# A minibinder interface with a putative secreted protein from Ixodes ricinus

The target is a putative secreted protein from Ixodes ricinus, possibly one domain of it: MIAALFLVIQLLGQSESQTILCDGDFPNATEVMVKLPRTYRLQSAFNVSNLDCVYQVFYNITHRNKTYKKYNLVYMYTVKKYKDFQDQPFYVRGVENYTIILAYKPDEYFQPEKKELILYSDKETCMVTKDPNSHFTSNVCSLLVTEASFYDPRKECTQAFIRHCGHAAYNFTSISRCVNRTDYN

Starting minibinder: MSKRVRKIIARMIFFLFAAQQSGDINENIRRMVADVREQYPDATDEEIREALAEFLEEQGLPPV

All structures and mutation effects here come from computation, and none has been measured experimentally.

## Helix 1 and the patch around target Leu51

The first candidate combines Arg11Ser, Ile13Phe, Gln21Tyr and Gln59Leu. In the starting binder, Arg11 hydrogen-bonds to target Gln88, Ile13 rests against target Asn50 and Leu51, Gln21 meets target Phe136, and Gln59 grazes target Asn47 and Asn50. The combination is a far poorer predicted binder, so the starting design remains the incumbent, the best so far. The candidate cannot be placed reliably on the target, and no single mutation can be blamed.

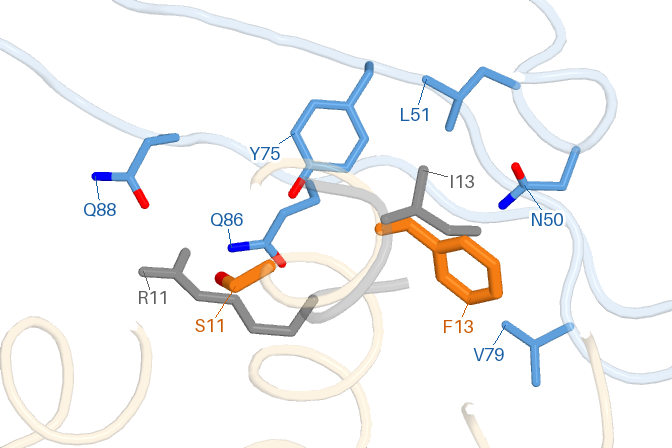
Ile13Phe and Arg11Ser near target Asn50, Leu51 and Gln88, with old side chains in gray, new ones in orange and target residues in blue. Dashes in these pictures mark polar contacts in a single prediction; some don't hold up in repeat predictions, and the text doesn't count them.

Phe17Tyr adds a hydroxyl to a helix 1 ring that lies against target Arg41, Val48, Leu51, Leu73 and Tyr75. It comes out behind in the prediction and is dropped. Its contacts are uncertain, but a hydroxyl may be costly to bury in this largely nonpolar patch.

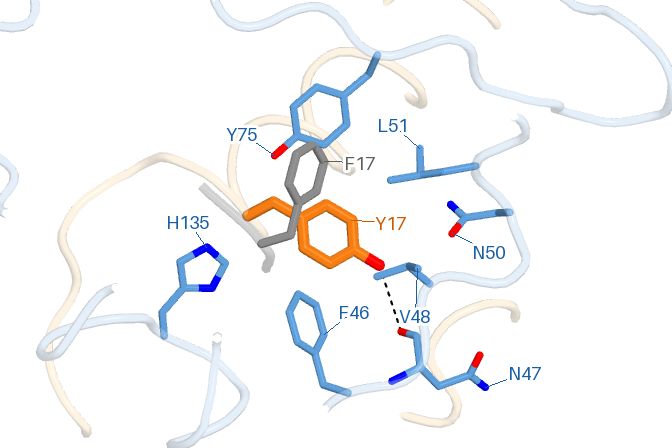
Phe17Tyr beside target Phe46, Val48, Leu51 and Tyr75.

Phe17Met puts a flexible side chain into the same patch. This candidate is a better predicted binder and becomes the incumbent. Met17 keeps target Arg41, Leu51 and Tyr75 as neighbors and trades Val48 and Leu73 for Phe46 and Val54. An unbranched, nonpolar chain probably follows this surface more closely than a rigid ring.

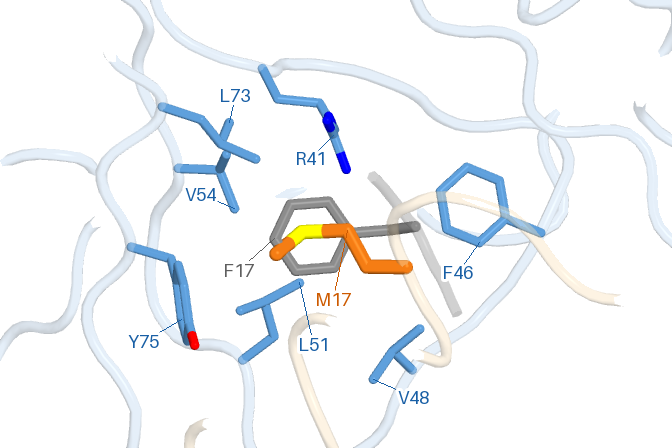
Phe17Met among target Arg41, Phe46, Leu51, Val54 and Tyr75.

## The target strands around Tyr77 and Tyr82

Arg6Gln changes a residue early in helix 1 that leans on target Tyr82. The mutation is predicted to be severely damaging, and Arg6 stays. No dependable model of the complex emerges to explain why, though the shorter, neutral glutamine may lose a favorable contact between arginine and the aromatic ring.

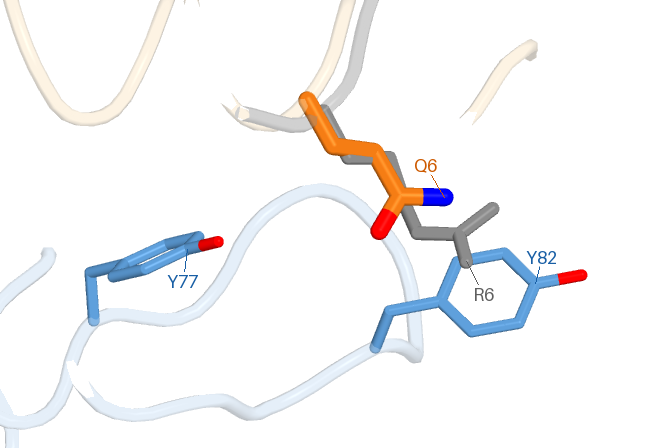
Arg6Gln near target Tyr77 and Tyr82.

Ala10Tyr and Glu58Ser come together. Binder Ala10 sits against target Tyr77 and Gln86, with its backbone hydrogen-bonded to Tyr75. On helix 3, Glu58 touches target Asn50 and bonds through its backbone to Ser49. The pair scores below the incumbent and is discarded. Tyr10 adds contact with target Val79 and a hydrogen bond to Asp84, while Ser58 exchanges its old partners for a bond to target Tyr77. Bulk at position 10 or the altered helix 3 contacts could outweigh these gains.

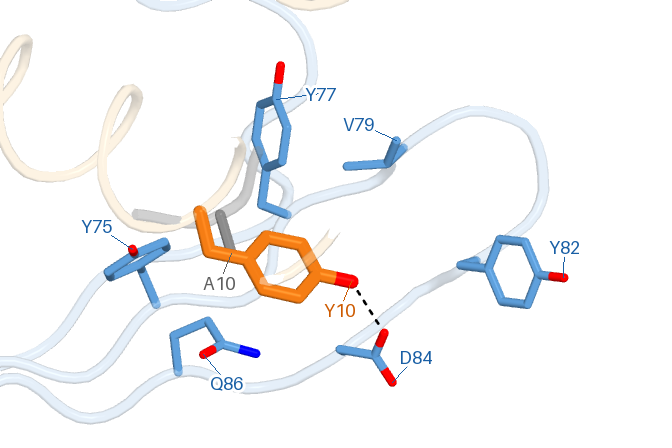
Ala10Tyr with target Tyr75, Tyr77, Val79, Asp84 and Gln86.

## The end of helix 1 and the helix 3 contact

Met17Glu places a charge where methionine touches target Arg41, Phe46, Leu51, Val54 and Tyr75. The candidate is expected to be a weaker binder, so Met17 is retained. Glu17 forms a salt bridge with target Arg41 and a hydrogen bond to Tyr75, but the binder shifts: its Ala10 loses the bond to target Tyr75, and its Phe14 leaves target Phe90. The new polar pairing apparently cannot repay the lost nonpolar packing.

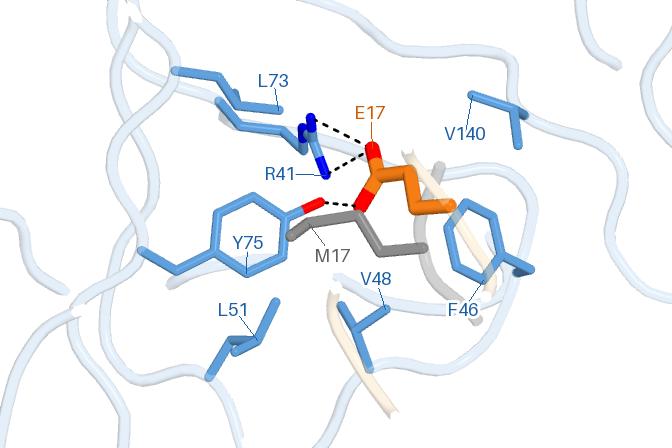
Met17Glu with target Arg41, Leu51, Tyr75 and Val140.

Ala18Met lengthens a loop residue just past helix 1 that only brushes target Lys114, Asp131 and Val140. It is predicted to be tolerated, with no clear gain, and the incumbent stands. Met18 reaches target Leu73, Phe90 and Lys114. The cost of ordering a flexible side chain may cancel the benefit of these contacts.

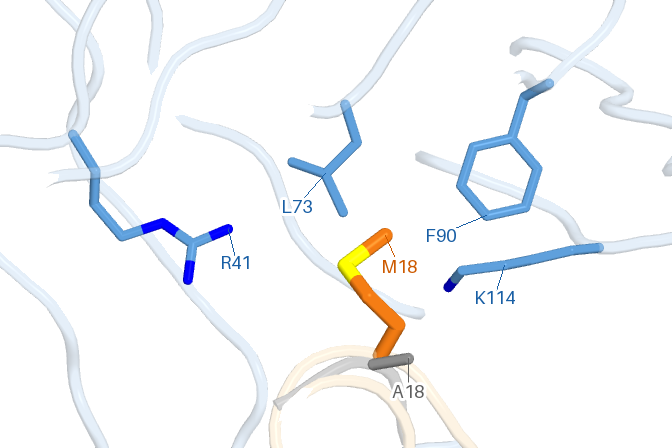
Ala18Met near target Leu73, Phe90 and Lys114.

Glu58Met removes the charge from the helix 3 residue beside target Ser49 and Asn50. The prediction puts it behind the incumbent, and it is not kept. Met58 touches target Asn50 and Val79, but its backbone bond to Ser49 is gone, and binder Gln59 also lets go of that serine. An acidic residue here may help seat helix 3 against the polar target loop.

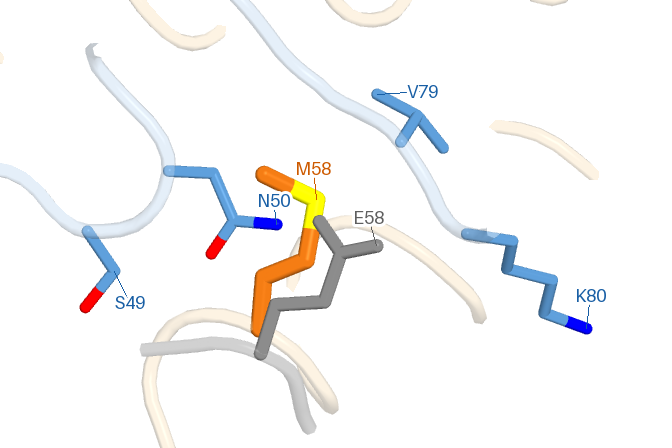
Glu58Met with target Ser49, Asn50, Val79 and Lys80.

Met17Ile introduces a branched side chain where methionine spans the patch from target Arg41 to Leu51 and Tyr75. The result is a poorer predicted binder, and methionine stays. Ile17 contacts target Phe46, Val48, Leu51, Leu73 and Tyr75 but misses Arg41 and Val54. Taken with the other variants at this position, this suggests that reach and flexibility matter as well as nonpolar character.

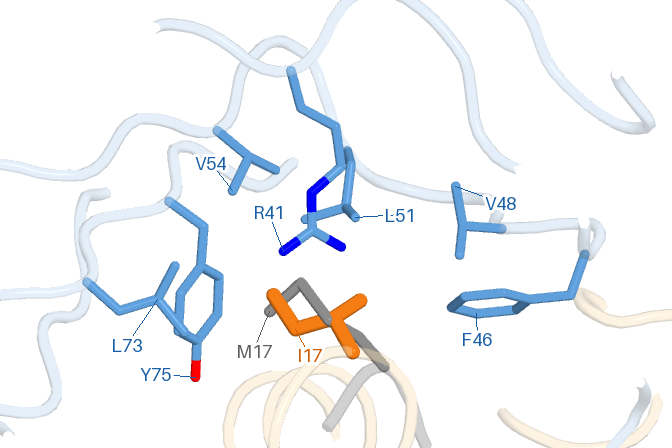
Met17Ile among target Arg41, Phe46, Val48, Leu51, Val54, Leu73 and Tyr75.

## Around the target rings Phe90, Tyr82 and Phe136

Phe14Ala removes a helix 1 ring that covers target Leu73, Tyr75, Gln88 and Phe90. It is predicted to be damaging and is left out. Of those partners, Ala14 keeps only Tyr75, and binder Leu16, Met17 and Glu58 each lose a contact too. The large ring probably both buries strand surface and steadies the binder's position.

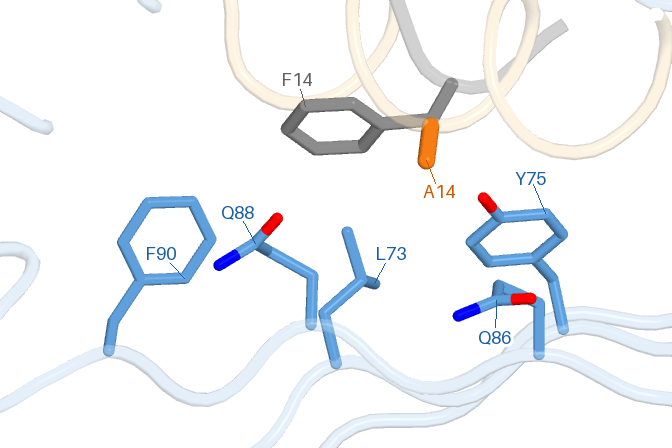
Phe14Ala facing target Leu73, Tyr75, Gln88 and Phe90.

Arg6Leu swaps the arginine on target Tyr82 for an aliphatic residue. This candidate scores below the incumbent and is set aside. Leu6 touches target Val79 and Tyr82, while binder Met17 loses contact with target Leu51. The contacts offer no clear explanation, but nonpolar character alone seems insufficient at position 6.

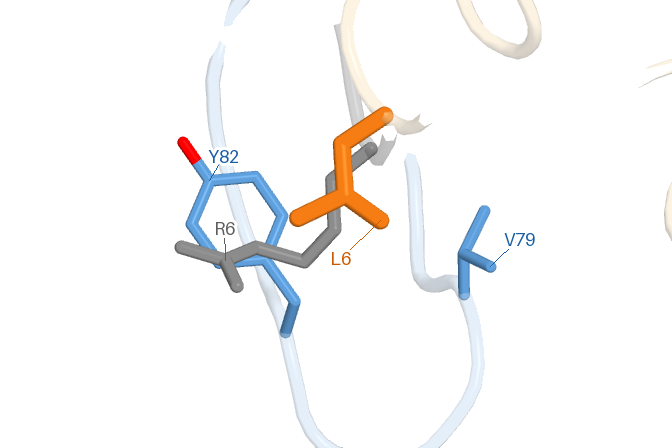
Arg6Leu beside target Val79 and Tyr82.

Ile25Tyr alters a helix 2 residue with no lasting contact to the target. The mutation is predicted to be advantageous and joins Met17 in the incumbent. Tyr25 lies against target Phe136, and binder Arg6 gains contact with target Val79. The longer aromatic side chain likely extends the interface by reaching a ring that isoleucine cannot.

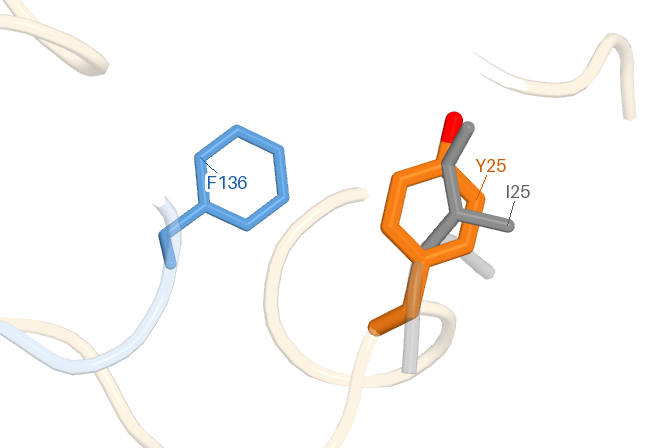
Ile25Tyr next to target Phe136.

## Target Asp84 and the binder loop after helix 1

Lys7Arg keeps the positive charge at a helix 1 position that has no consistent target partner. It comes out about level in the prediction and is not adopted. Arg7 only skims target Tyr77, Asp84 and Gln86, presumably too lightly to matter.

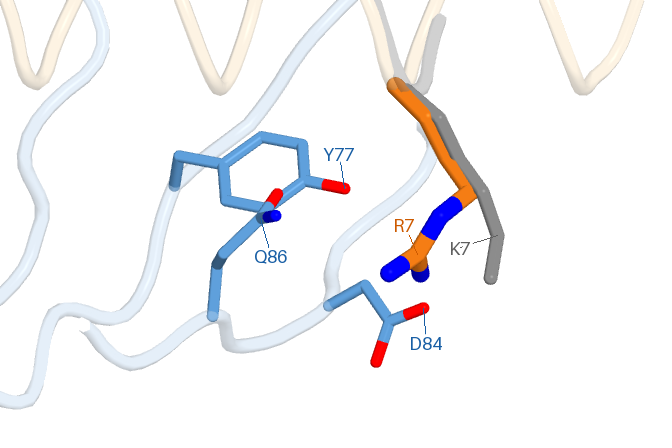
Lys7Arg near target Tyr77, Asp84 and Gln86.

Arg6Phe is paired with Gly23Pro. Binder Arg6 rests on target Val79 and Tyr82, while loop residue Gly23 grazes target His135. Expected to be a stronger binder, this candidate becomes the incumbent with both mutations. Phe6 nestles among target Tyr77, Val79, Tyr82, Lys83 and Asp84, with a backbone hydrogen bond to Tyr77, whereas Pro23 has no stable contact. A flat ring may suit these tyrosines better than leucine or glutamine does, but proline could also help by stiffening the loop, and the two effects are not separated.

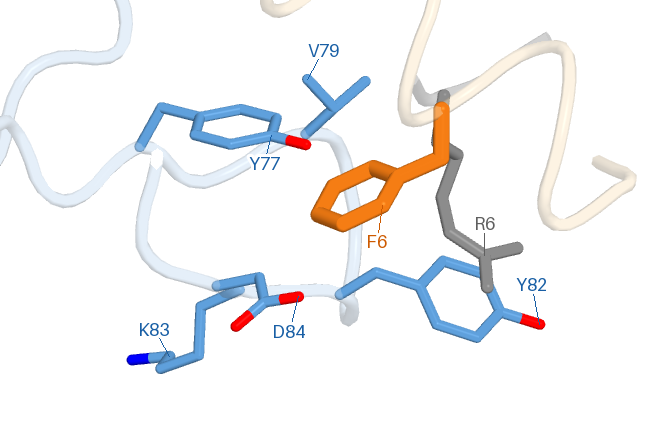
Arg6Phe among target Tyr77, Val79, Tyr82, Lys83 and Asp84.

Lys7Arg is next combined with Gln20Asn. Binder Lys7 now has a salt bridge to target Asp84, and loop residue Gln20 hydrogen-bonds to target Tyr104 and the backbone of Glu113. The pair scores about the same as the incumbent, which stays. Both new residues repeat the old contacts, as might be expected from such similar chemistry.

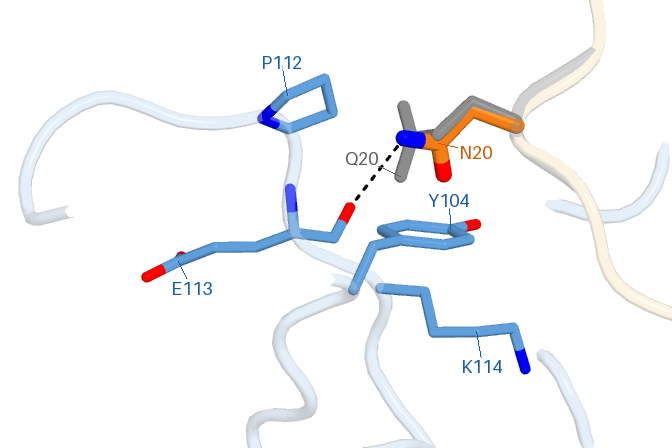
Gln20Asn with target Tyr104, Pro112, Glu113 and Lys114.

Another candidate carries Lys7Arg, Ala10Gly, Ser22Thr and Glu58Asp. In the incumbent, Lys7 pairs with target Asp84, Ala10 meets target Tyr75, Tyr77 and Gln86, Ser22 brushes target Phe136, and Glu58 bonds to target Ser49 and Asn50. The candidate comes out far ahead in the prediction, and all four mutations are kept.

Arg7 retains the salt bridge and adds hydrogen bonds to target Gln86 and the Phe85 backbone. Gly10 keeps only the backbone bond to target Tyr75, Thr22 lightly touches target His135, and Asp58 stays on target Ser49 and Asn50. Binder Met1 and Lys3 also gain contact with target Tyr82. Removing the methyl at position 10 may let helix 1 settle closer and engage Arg7, which makes little difference in earlier candidates, but no single mutation can take the credit.

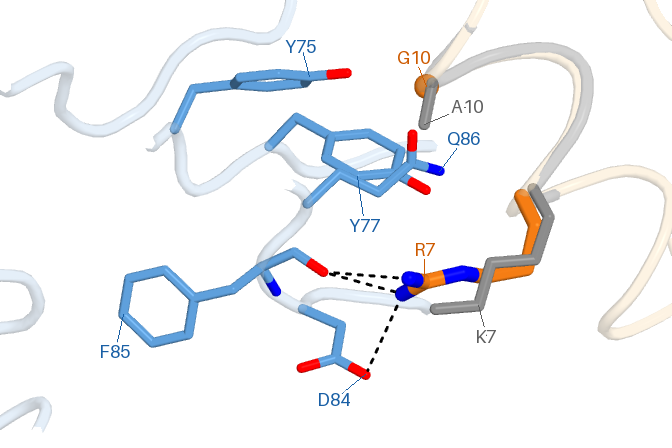
Lys7Arg and Ala10Gly with target Tyr75, Tyr77, Asp84, Phe85 and Gln86.

## The whole interface

The best design carries Arg6Phe, Lys7Arg, Ala10Gly, Phe17Met, Ser22Thr, Gly23Pro, Ile25Tyr and Glu58Asp. It is a far better predicted binder than the start, and its interface is modeled with confidence.

Its sequence: MSKRVFRIIGRMIFFLMAAQQTPDYNENIRRMVADVREQYPDATDEEIREALAEFLEDQGLPPV

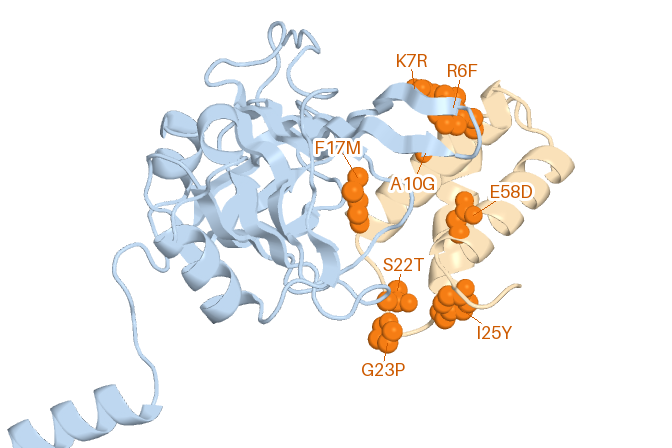
The whole final complex, with the target in pale blue, the binder in pale orange and side chains that differ from the start as orange spheres.

The predictions favor a binder whose first helix carries most of the interface. Position 14 wants a large ring over target Leu73, Tyr75 and Phe90, and position 17 a flexible, nonpolar methionine beside target Phe46 and Leu51. Tyrosine at position 25 also helps, although its contact with target Phe136 is not evident in the final model.

With support only from combined mutations, the predictions also favor phenylalanine at position 6 among the target's tyrosines, arginine at 7 against target Asp84, and glycine at 10. On helix 3, they favor keeping position 58 acidic beside target Ser49 and Asn50.

The changes to avoid, by the same predictions, are tyrosine, glutamate or isoleucine at binder position 17, alanine at 14, glutamine or leucine at 6, methionine at 58, and possibly bulk at 10. An added contact or salt bridge does not by itself make a better predicted binder, especially when it disturbs existing packing.